Designing a minibinder for a phage tail assembly chaperone

A lone histidine, the only one in the target sequence, sits among the helices and loops of the binding site studied here. The target is a phage tail assembly chaperone protein (E, or 41 or 14) from Halodesulfovibrio aestuarii, and the binder is a 68-residue minibinder. All structures and binding effects are computed estimates that only experiments could confirm.

Target sequence: MSEPTVNEITLIKPITVDGETISTVSMREAIVSDHLEAADMAGPNASNARYEACLLSQLTDIPFGVFVKMPEANYFKLMQEYQDMGKSQSAPMISDAPVSSSANNPDND

Starting binder: PAAREAFRDGSSPEERARLRQILDRRQAQVDEERAQAERDGDERMLRILDFRQGFINYTRRFYLGEPQ

Predicted complex (target, then binder):
Amino acid sequence: MSEPTVNEITLIKPITVDGETISTVSMREAIVSDHLEAADMAGPNASNARYEACLLSQLTDIPFGVFVKMPEANYFKLMQEYQDMGKSQSAPMISDAPVSSSANNPDND
Amino acid sequence: PAAREAFRDGSSPEERARLRQILDRRQAQVDEERAQAERDGDERMLRILDFRQGFINYTRRFYLGEPQ
Repeated sequence: MSEPTVNEITLIKPITVDGETISTVSMREAIVSDHLEAADMAGPNASNARYEACLLSQLTDIPFGVFVKMPEANYFKLMQEYQDMGKSQSAPMISDAPVSSSANNPDND
Repeated sequence: PAAREAFRDGSSPEERARLRQILDRRQAQVDEERAQAERDGDERMLRILDFRQGFINYTRRFYLGEPQ
């Protein structure tokens, strides 16, 4: 029953991957090593856009060449969904951060 | 054992330090891009940079435990 977090995302505009038209993609939760691999793919002098595309391509399994040619609306939806993924989880990846206002207390009024 | 040092994703302190260095570089690029966009009056780029700043901030907080 415990599975990695995967969100199914409906694209704003369908894309073509290997001759197949798709309207949805699955995005899994990233781990630290995904960021390291994205940085290696992008290169040490890559733009932020290239780094982001490398990471999102890994999390969605969309080939990088397809990813960088997709409609801009799809790209921003995927960026937003990445950022929202942590917000939809009940807890961050860390437990010892100095976050005094939100420690263990769901009602912090 | 030292499971508290390895976050839920199994990352080591060394891997997290490397991610921090990567994000520091990404932040420097955001700062440069923002200065350029402000000089050019490029409001669309400024909105993109706000998303990009959020991406960096979220990653620092969620995967490294760093405040913003």

Each step changes the working design, the best binder so far, and is compared with it.

Step 1. Q: Does L19I weaken or strengthen predicted binding? A: It weakens it. Binder L19, in the first helix, rests against target V32 and H35, whereas the isoleucine variant cannot be placed with confidence. Isoleucine is equally hydrophobic but branches nearer the backbone, so this patch probably depends on shape. L19 stays.

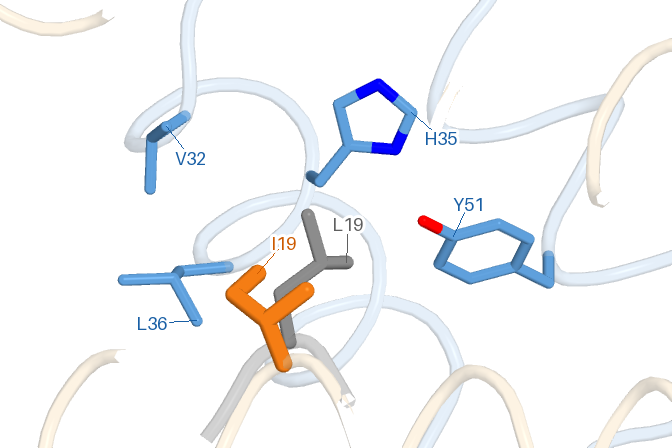
L19I near target V32, H35, L36 and Y51, with the old side chain gray, the new one orange and target residues blue. The close-ups each come from a single predicted structure, whose polar contacts are dashed; only those that persist from model to model count as bonds in the text.

Step 2. Q: Does the Y58F variant gain or lose predicted affinity? A: It gains. In the binder's second helix, Y58 lies against target Y82 and G86 and hydrogen-bonds to the G86 backbone. Phenylalanine gives up that bond, keeps both packing partners and adds target Q83. Elsewhere, binder R8 forms a salt bridge with target E29, and binder F55 reaches target Y51. The ring's fit seems to matter more than the hydroxyl. Y58F enters the working design.

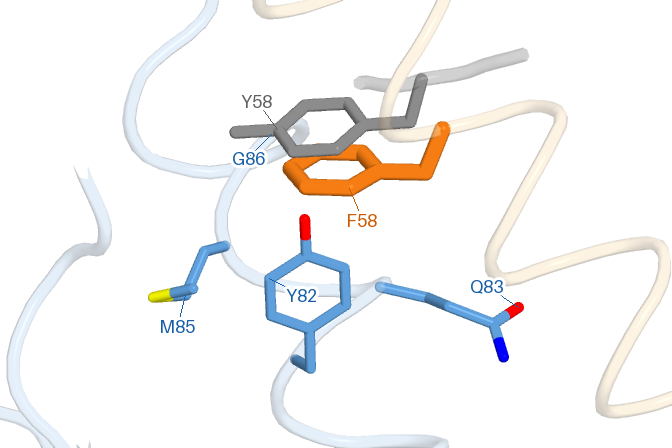
Y58F beside target Y82, Q83, M85 and G86.

Step 3. Q: Up, down or flat: predicted binding after L19H? A: Sharply down. Leucine's contacts with target V32 and H35 give way to a complex with no reliable arrangement. A flat, polar ring is probably a poor substitute for an aliphatic side chain here. The change is dropped.

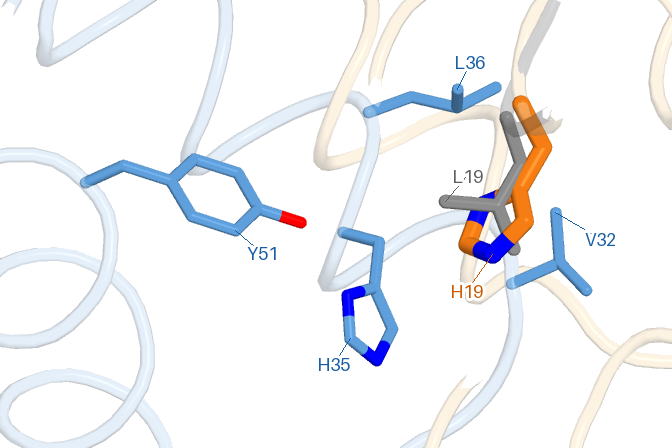
L19H laid onto the earlier pose, with target V32, H35, L36 and Y51.

Step 4. Q: Is the R26Q/Q29F/F51M variant predicted to be the better binder? A: Yes. In the first helix, Q26 loses arginine's hydrogen bond to the target S47 backbone but bonds to the backbones of target A46 and N48, still lying against target Y51. Binder F29 gives up glutamine's hydrogen bonds and simply leans on target N48. In the second helix, binder F51 contacts target F76, while the flexible methionine also reaches target M79 and Q80. That broader contact may help, though no single change can be credited. All three are kept.

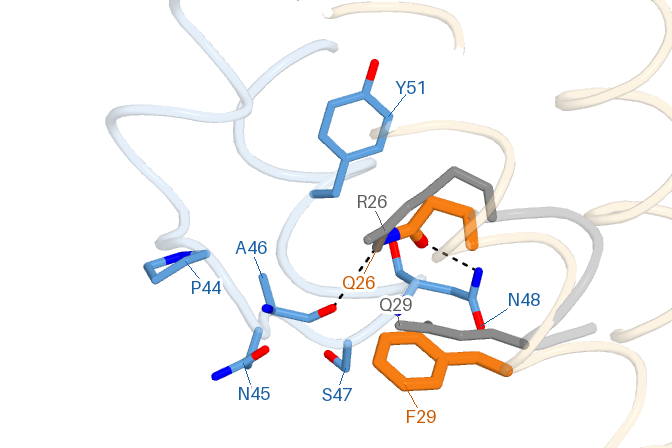
R26Q and Q29F beside target P44, N45, A46, S47, N48 and Y51.

Step 5. Q: In short, what is the expected effect of F62L on binding? A: It is expected to diminish binding. Binder F62, late in the second helix, covers target G86, A91, P92 and M93 and shares a backbone hydrogen bond with M93. Leucine only grazes target Q89, although binder Y63 picks up target H35. The larger ring likely offers this stretch of the target more surface to settle on. F62 stays.

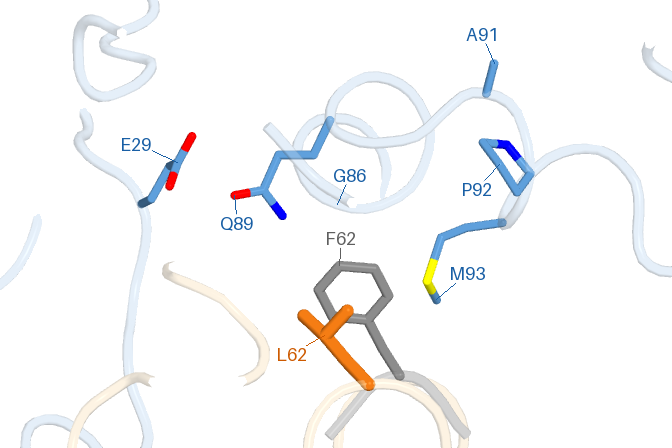
F62L among target E29, G86, Q89, A91, P92 and M93.

Step 6. Q: Does F29R weaken or strengthen predicted binding? A: Neither; it holds about steady. Phenylalanine leans on target N48, while arginine only brushes target N45, A46 and N48. Tolerance of such different side chains suggests that this position contributes little. The working design keeps F29.

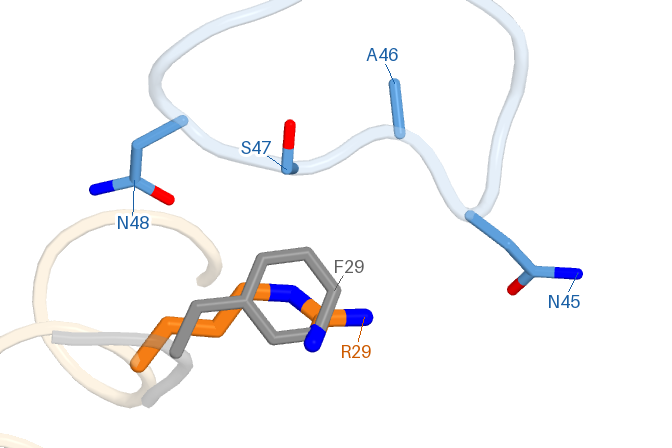
F29R next to target N45, A46, S47 and N48.

Step 7. Q: Does the V30A/R44Y/R52H variant gain or lose predicted affinity? A: It gains. Binder position 30 hardly meets target N48 with either side chain. In the second helix, Y44 trades arginine's salt bridge with target E72 for a hydrogen bond. Binder H52 makes the same trade with target E52 and retains the packing on target N48, A49 and E52. Binder M51 also reaches target Y75. The two glutamates apparently do not require positively charged partners, but the individual contributions are unresolved. All three changes carry forward.

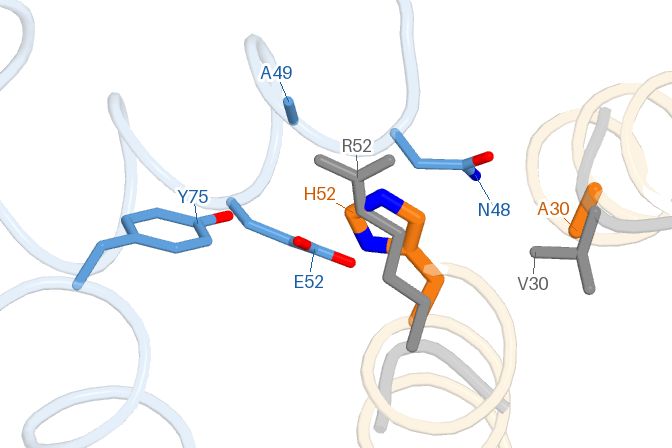
R52H and V30A near target N48, A49, E52 and Y75.

Step 8. Q: Up, down or flat: predicted binding after Q26M/E33D/R61W? A: Roughly flat. Methionine cannot make binder Q26's side-chain hydrogen bonds to target A46 and N48, but it extends the packing from target Y51 to N48 and E52. Binder positions 33 and 61 have no lasting target contact before or after. Packing may compensate for the lost bonds, or the changes may offset one another. None is adopted.

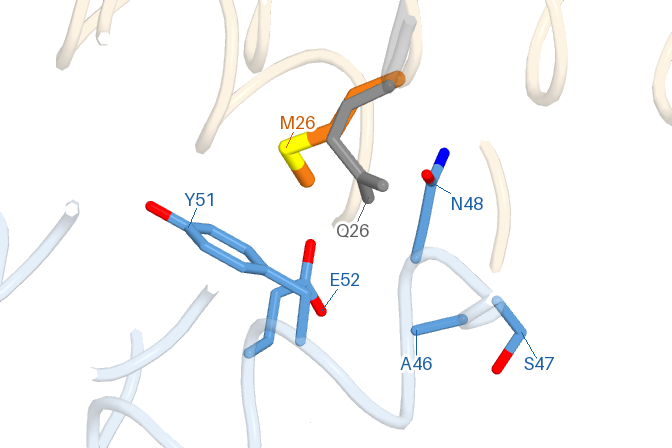
Q26M beside target A46, S47, N48, Y51 and E52.

Step 9. Q: Is the I22A variant predicted to be the better binder? A: Yes. Binder I22, in the first helix, presses on target L36, A39 and Y51, whereas alanine just skims A39. Binder F29 shifts from target N45 to S47. These contacts do not explain the gain; perhaps the smaller side chain lets the helix seat more comfortably. I22A joins the working design.

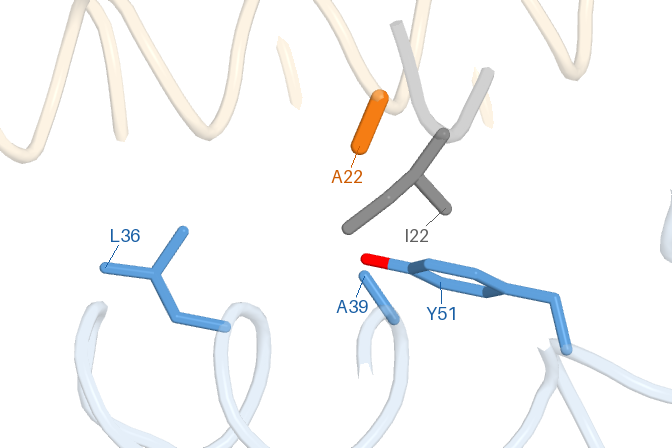
I22A facing target L36, A39 and Y51.

Step 10. Q: Briefly, what is the expected effect of R8S/H52R/R61W on binding? A: It is expected to diminish binding. Serine in the binder's opening loop loses R8's salt bridge with target E29. Binder R52 restores a salt bridge with target E52, and binder W61 touches target S90, but binder M51 loses target Y75. The lost contacts may outweigh the new ones, although the cause cannot be assigned to one change. The set is discarded.

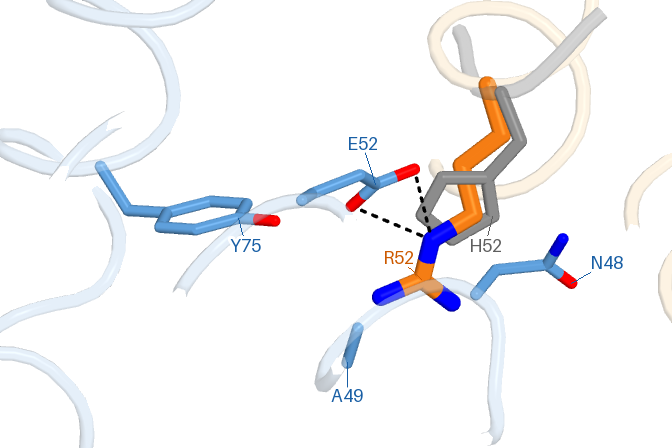
H52R with target N48, A49, E52 and Y75.

Step 11. Q: Does R18Y weaken or strengthen predicted binding? A: It weakens it greatly. Both side chains lie against target L36 from the first helix, but with tyrosine the binder shifts. Binder L19 loses target V32, and binder R8 loses its salt bridge with target E29. A rigid ring may fit poorly where arginine's chain can bend, disturbing the neighboring contacts. R18 stays.

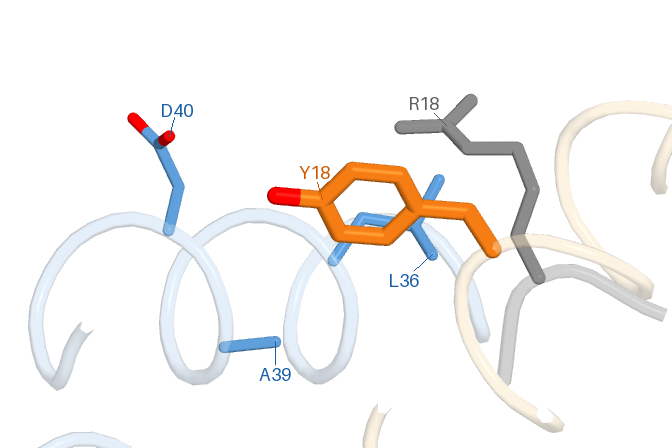
R18Y near target L36, A39 and D40.

Step 12. Q: Does the Q26R/H52R/F58Y variant gain or lose predicted affinity? A: It loses heavily. All three changes restore starting residues. Binder R26 adds hydrogen bonds to the backbones of target P44 and S47. Binder R52 forms a salt bridge with target E52 but loses packing on target A49 and E52, while binder Y58 loses target Q83 and binder M51 loses target Y75. Extra polar bonds seem not to repay poorer packing, in line with step 2. The working design is unchanged.

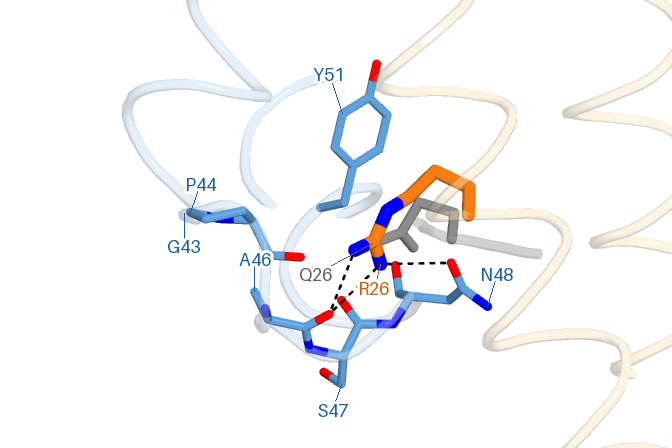
Q26R beside target G43, P44, A46, S47, N48 and Y51.

Step 13. Q: Up, down or flat: predicted binding after Y63M? A: About flat. At the end of the second helix, methionine covers target A30, I31, V32 and H35 just as tyrosine does, but lacks the hydrogen bond to the target A30 backbone. Hydrophobic coverage is probably this position's main job. Y63 is retained.

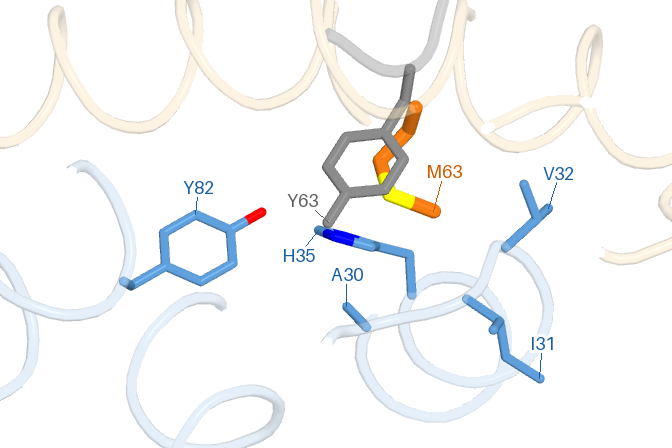
Y63M against target A30, I31, V32, H35 and Y82.

Step 14. Q: Is the E15D/F55Y/F58W variant predicted to be the better binder? A: No, it is predicted to be far worse. In the working design, E15 touches target L36, F55 nestles among target Y51, E52, L55, M79 and Y82, and F58 lies on target Y82, Q83 and G86. The variant has no dependable placement. Enlarging two well-packed rings could crowd the interface, but the shorter aspartate may also contribute. None of these changes is kept.

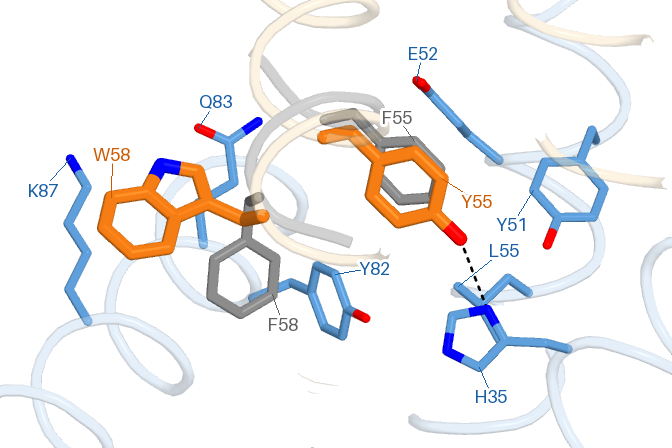
F55Y and F58W among target H35, Y51, E52, L55, Y82, Q83 and K87.

Step 15. Q: What is the expected effect of L19H/R25Y/F55Y on binding? A: It is expected to diminish binding severely. The changes replace binder L19 on target V32 and H35, binder R25 on target P44, and binder F55 in its largely hydrophobic pocket. No trustworthy complex emerges. L19H alone does this in step 3, so little can be concluded about either tyrosine. The set is dropped.

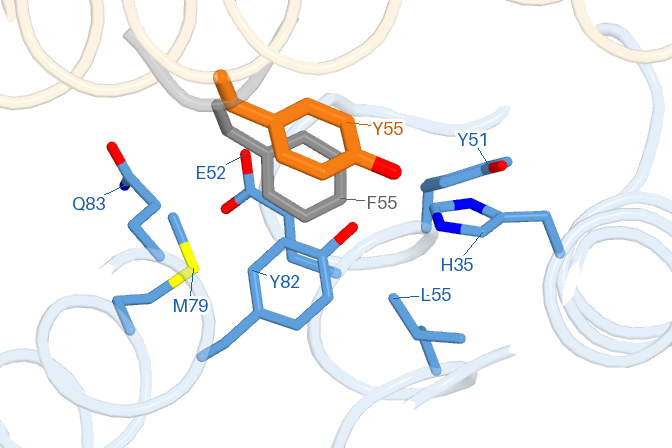
F55Y laid onto the earlier pose, with target H35, Y51, E52, L55, M79, Y82 and Q83.

Step 16. Q: Does H52Q weaken or strengthen predicted binding? A: It weakens it markedly. Glutamine still touches target N48 and E52 but loses histidine's contact with target A49 and its hydrogen bond to target E52. Binder Q26 also loses a bond to target N48, and binder M51 loses target Y75. Histidine's compact ring seems to combine packing and hydrogen bonding in a way the flexible amide cannot. H52 stays.

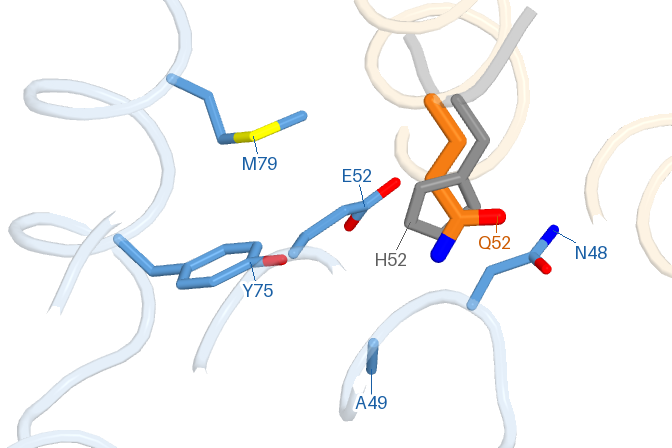
H52Q with target N48, A49, E52, Y75 and M79.

Step 17. Q: Does the R61W variant gain or lose predicted affinity? A: It gains. Neither side chain at this second-helix position holds a steady target contact, and binder R8 loses its salt bridge with target E29, so the contacts leave the gain unexplained. In steps 8 and 10, the accompanying changes may have masked a benefit. R61W enters the working design.

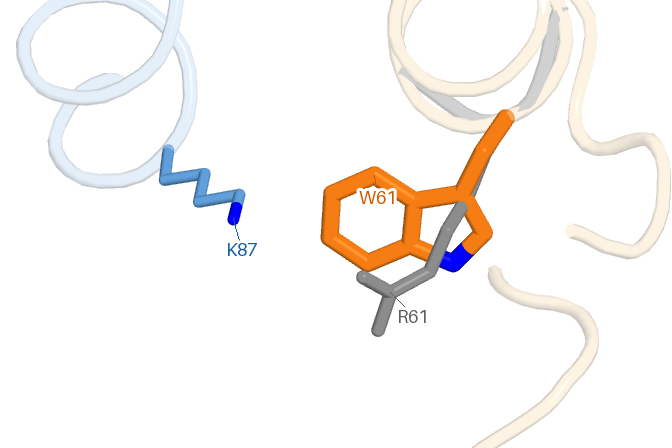
R61W near target K87, with the old binder laid onto the new pose.

Step 18. Q: Up, down or flat: predicted binding after P1L/L19H/I48V? A: Far down. Binder P1 has no stable target contact, L19 rests on target V32 and H35, and binder I48 meets target F76. The variant's position on the target is uncertain. Histidine at 19 is again a sufficient explanation, leaving the other two changes unjudged. None is adopted.

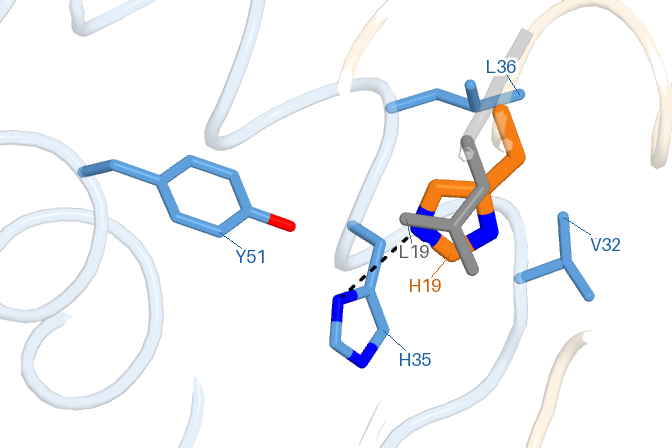
L19H near target V32, H35, L36 and Y51.

The best design is the one from step 17, carrying I22A/R26Q/Q29F/V30A/R44Y/F51M/R52H/Y58F/R61W. It is predicted to bind far better than the start, with a confidently modelled interface.

Final binder: PAAREAFRDGSSPEERARLRQALDRQQAFADEERAQAERDGDEYMLRILDMHQGFINFTRWFYLGEPQ

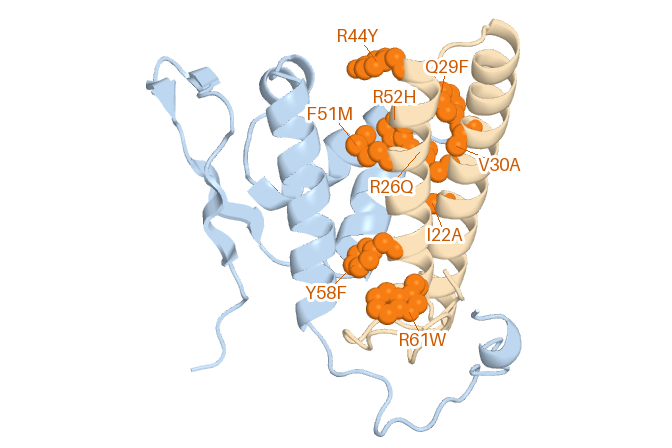
The final complex, with the target pale blue, the binder pale orange and side chains that differ from the start as orange spheres.

The predictions favor a binder that fits closely against this target's hydrophobic surfaces and adds a few well-placed hydrogen bonds. In the first helix, they favor leucine at 19 against target V32 and H35, arginine over tyrosine at 18, and a small alanine at 22. Binder Q26 bonds to target A46 and N48, while position 29 appears tolerant.

In the second helix, the favored residues are histidine at 52, bonded to target E52, and phenylalanine at 58 and 62, along the target stretch around G86. Binder F55 fills the pocket between target Y51 and Y82, and binder M51 covers target Y75, F76 and M79, though neither is tested alone. Position 63 accepts tyrosine or methionine, and tryptophan is favored at 61 for unclear reasons.

The predictions argue against isoleucine or histidine at binder position 19, tyrosine at 18 or 58, glutamine at 52 and leucine at 62. They also give no reason to sacrifice packing for an extra salt bridge or hydrogen bond.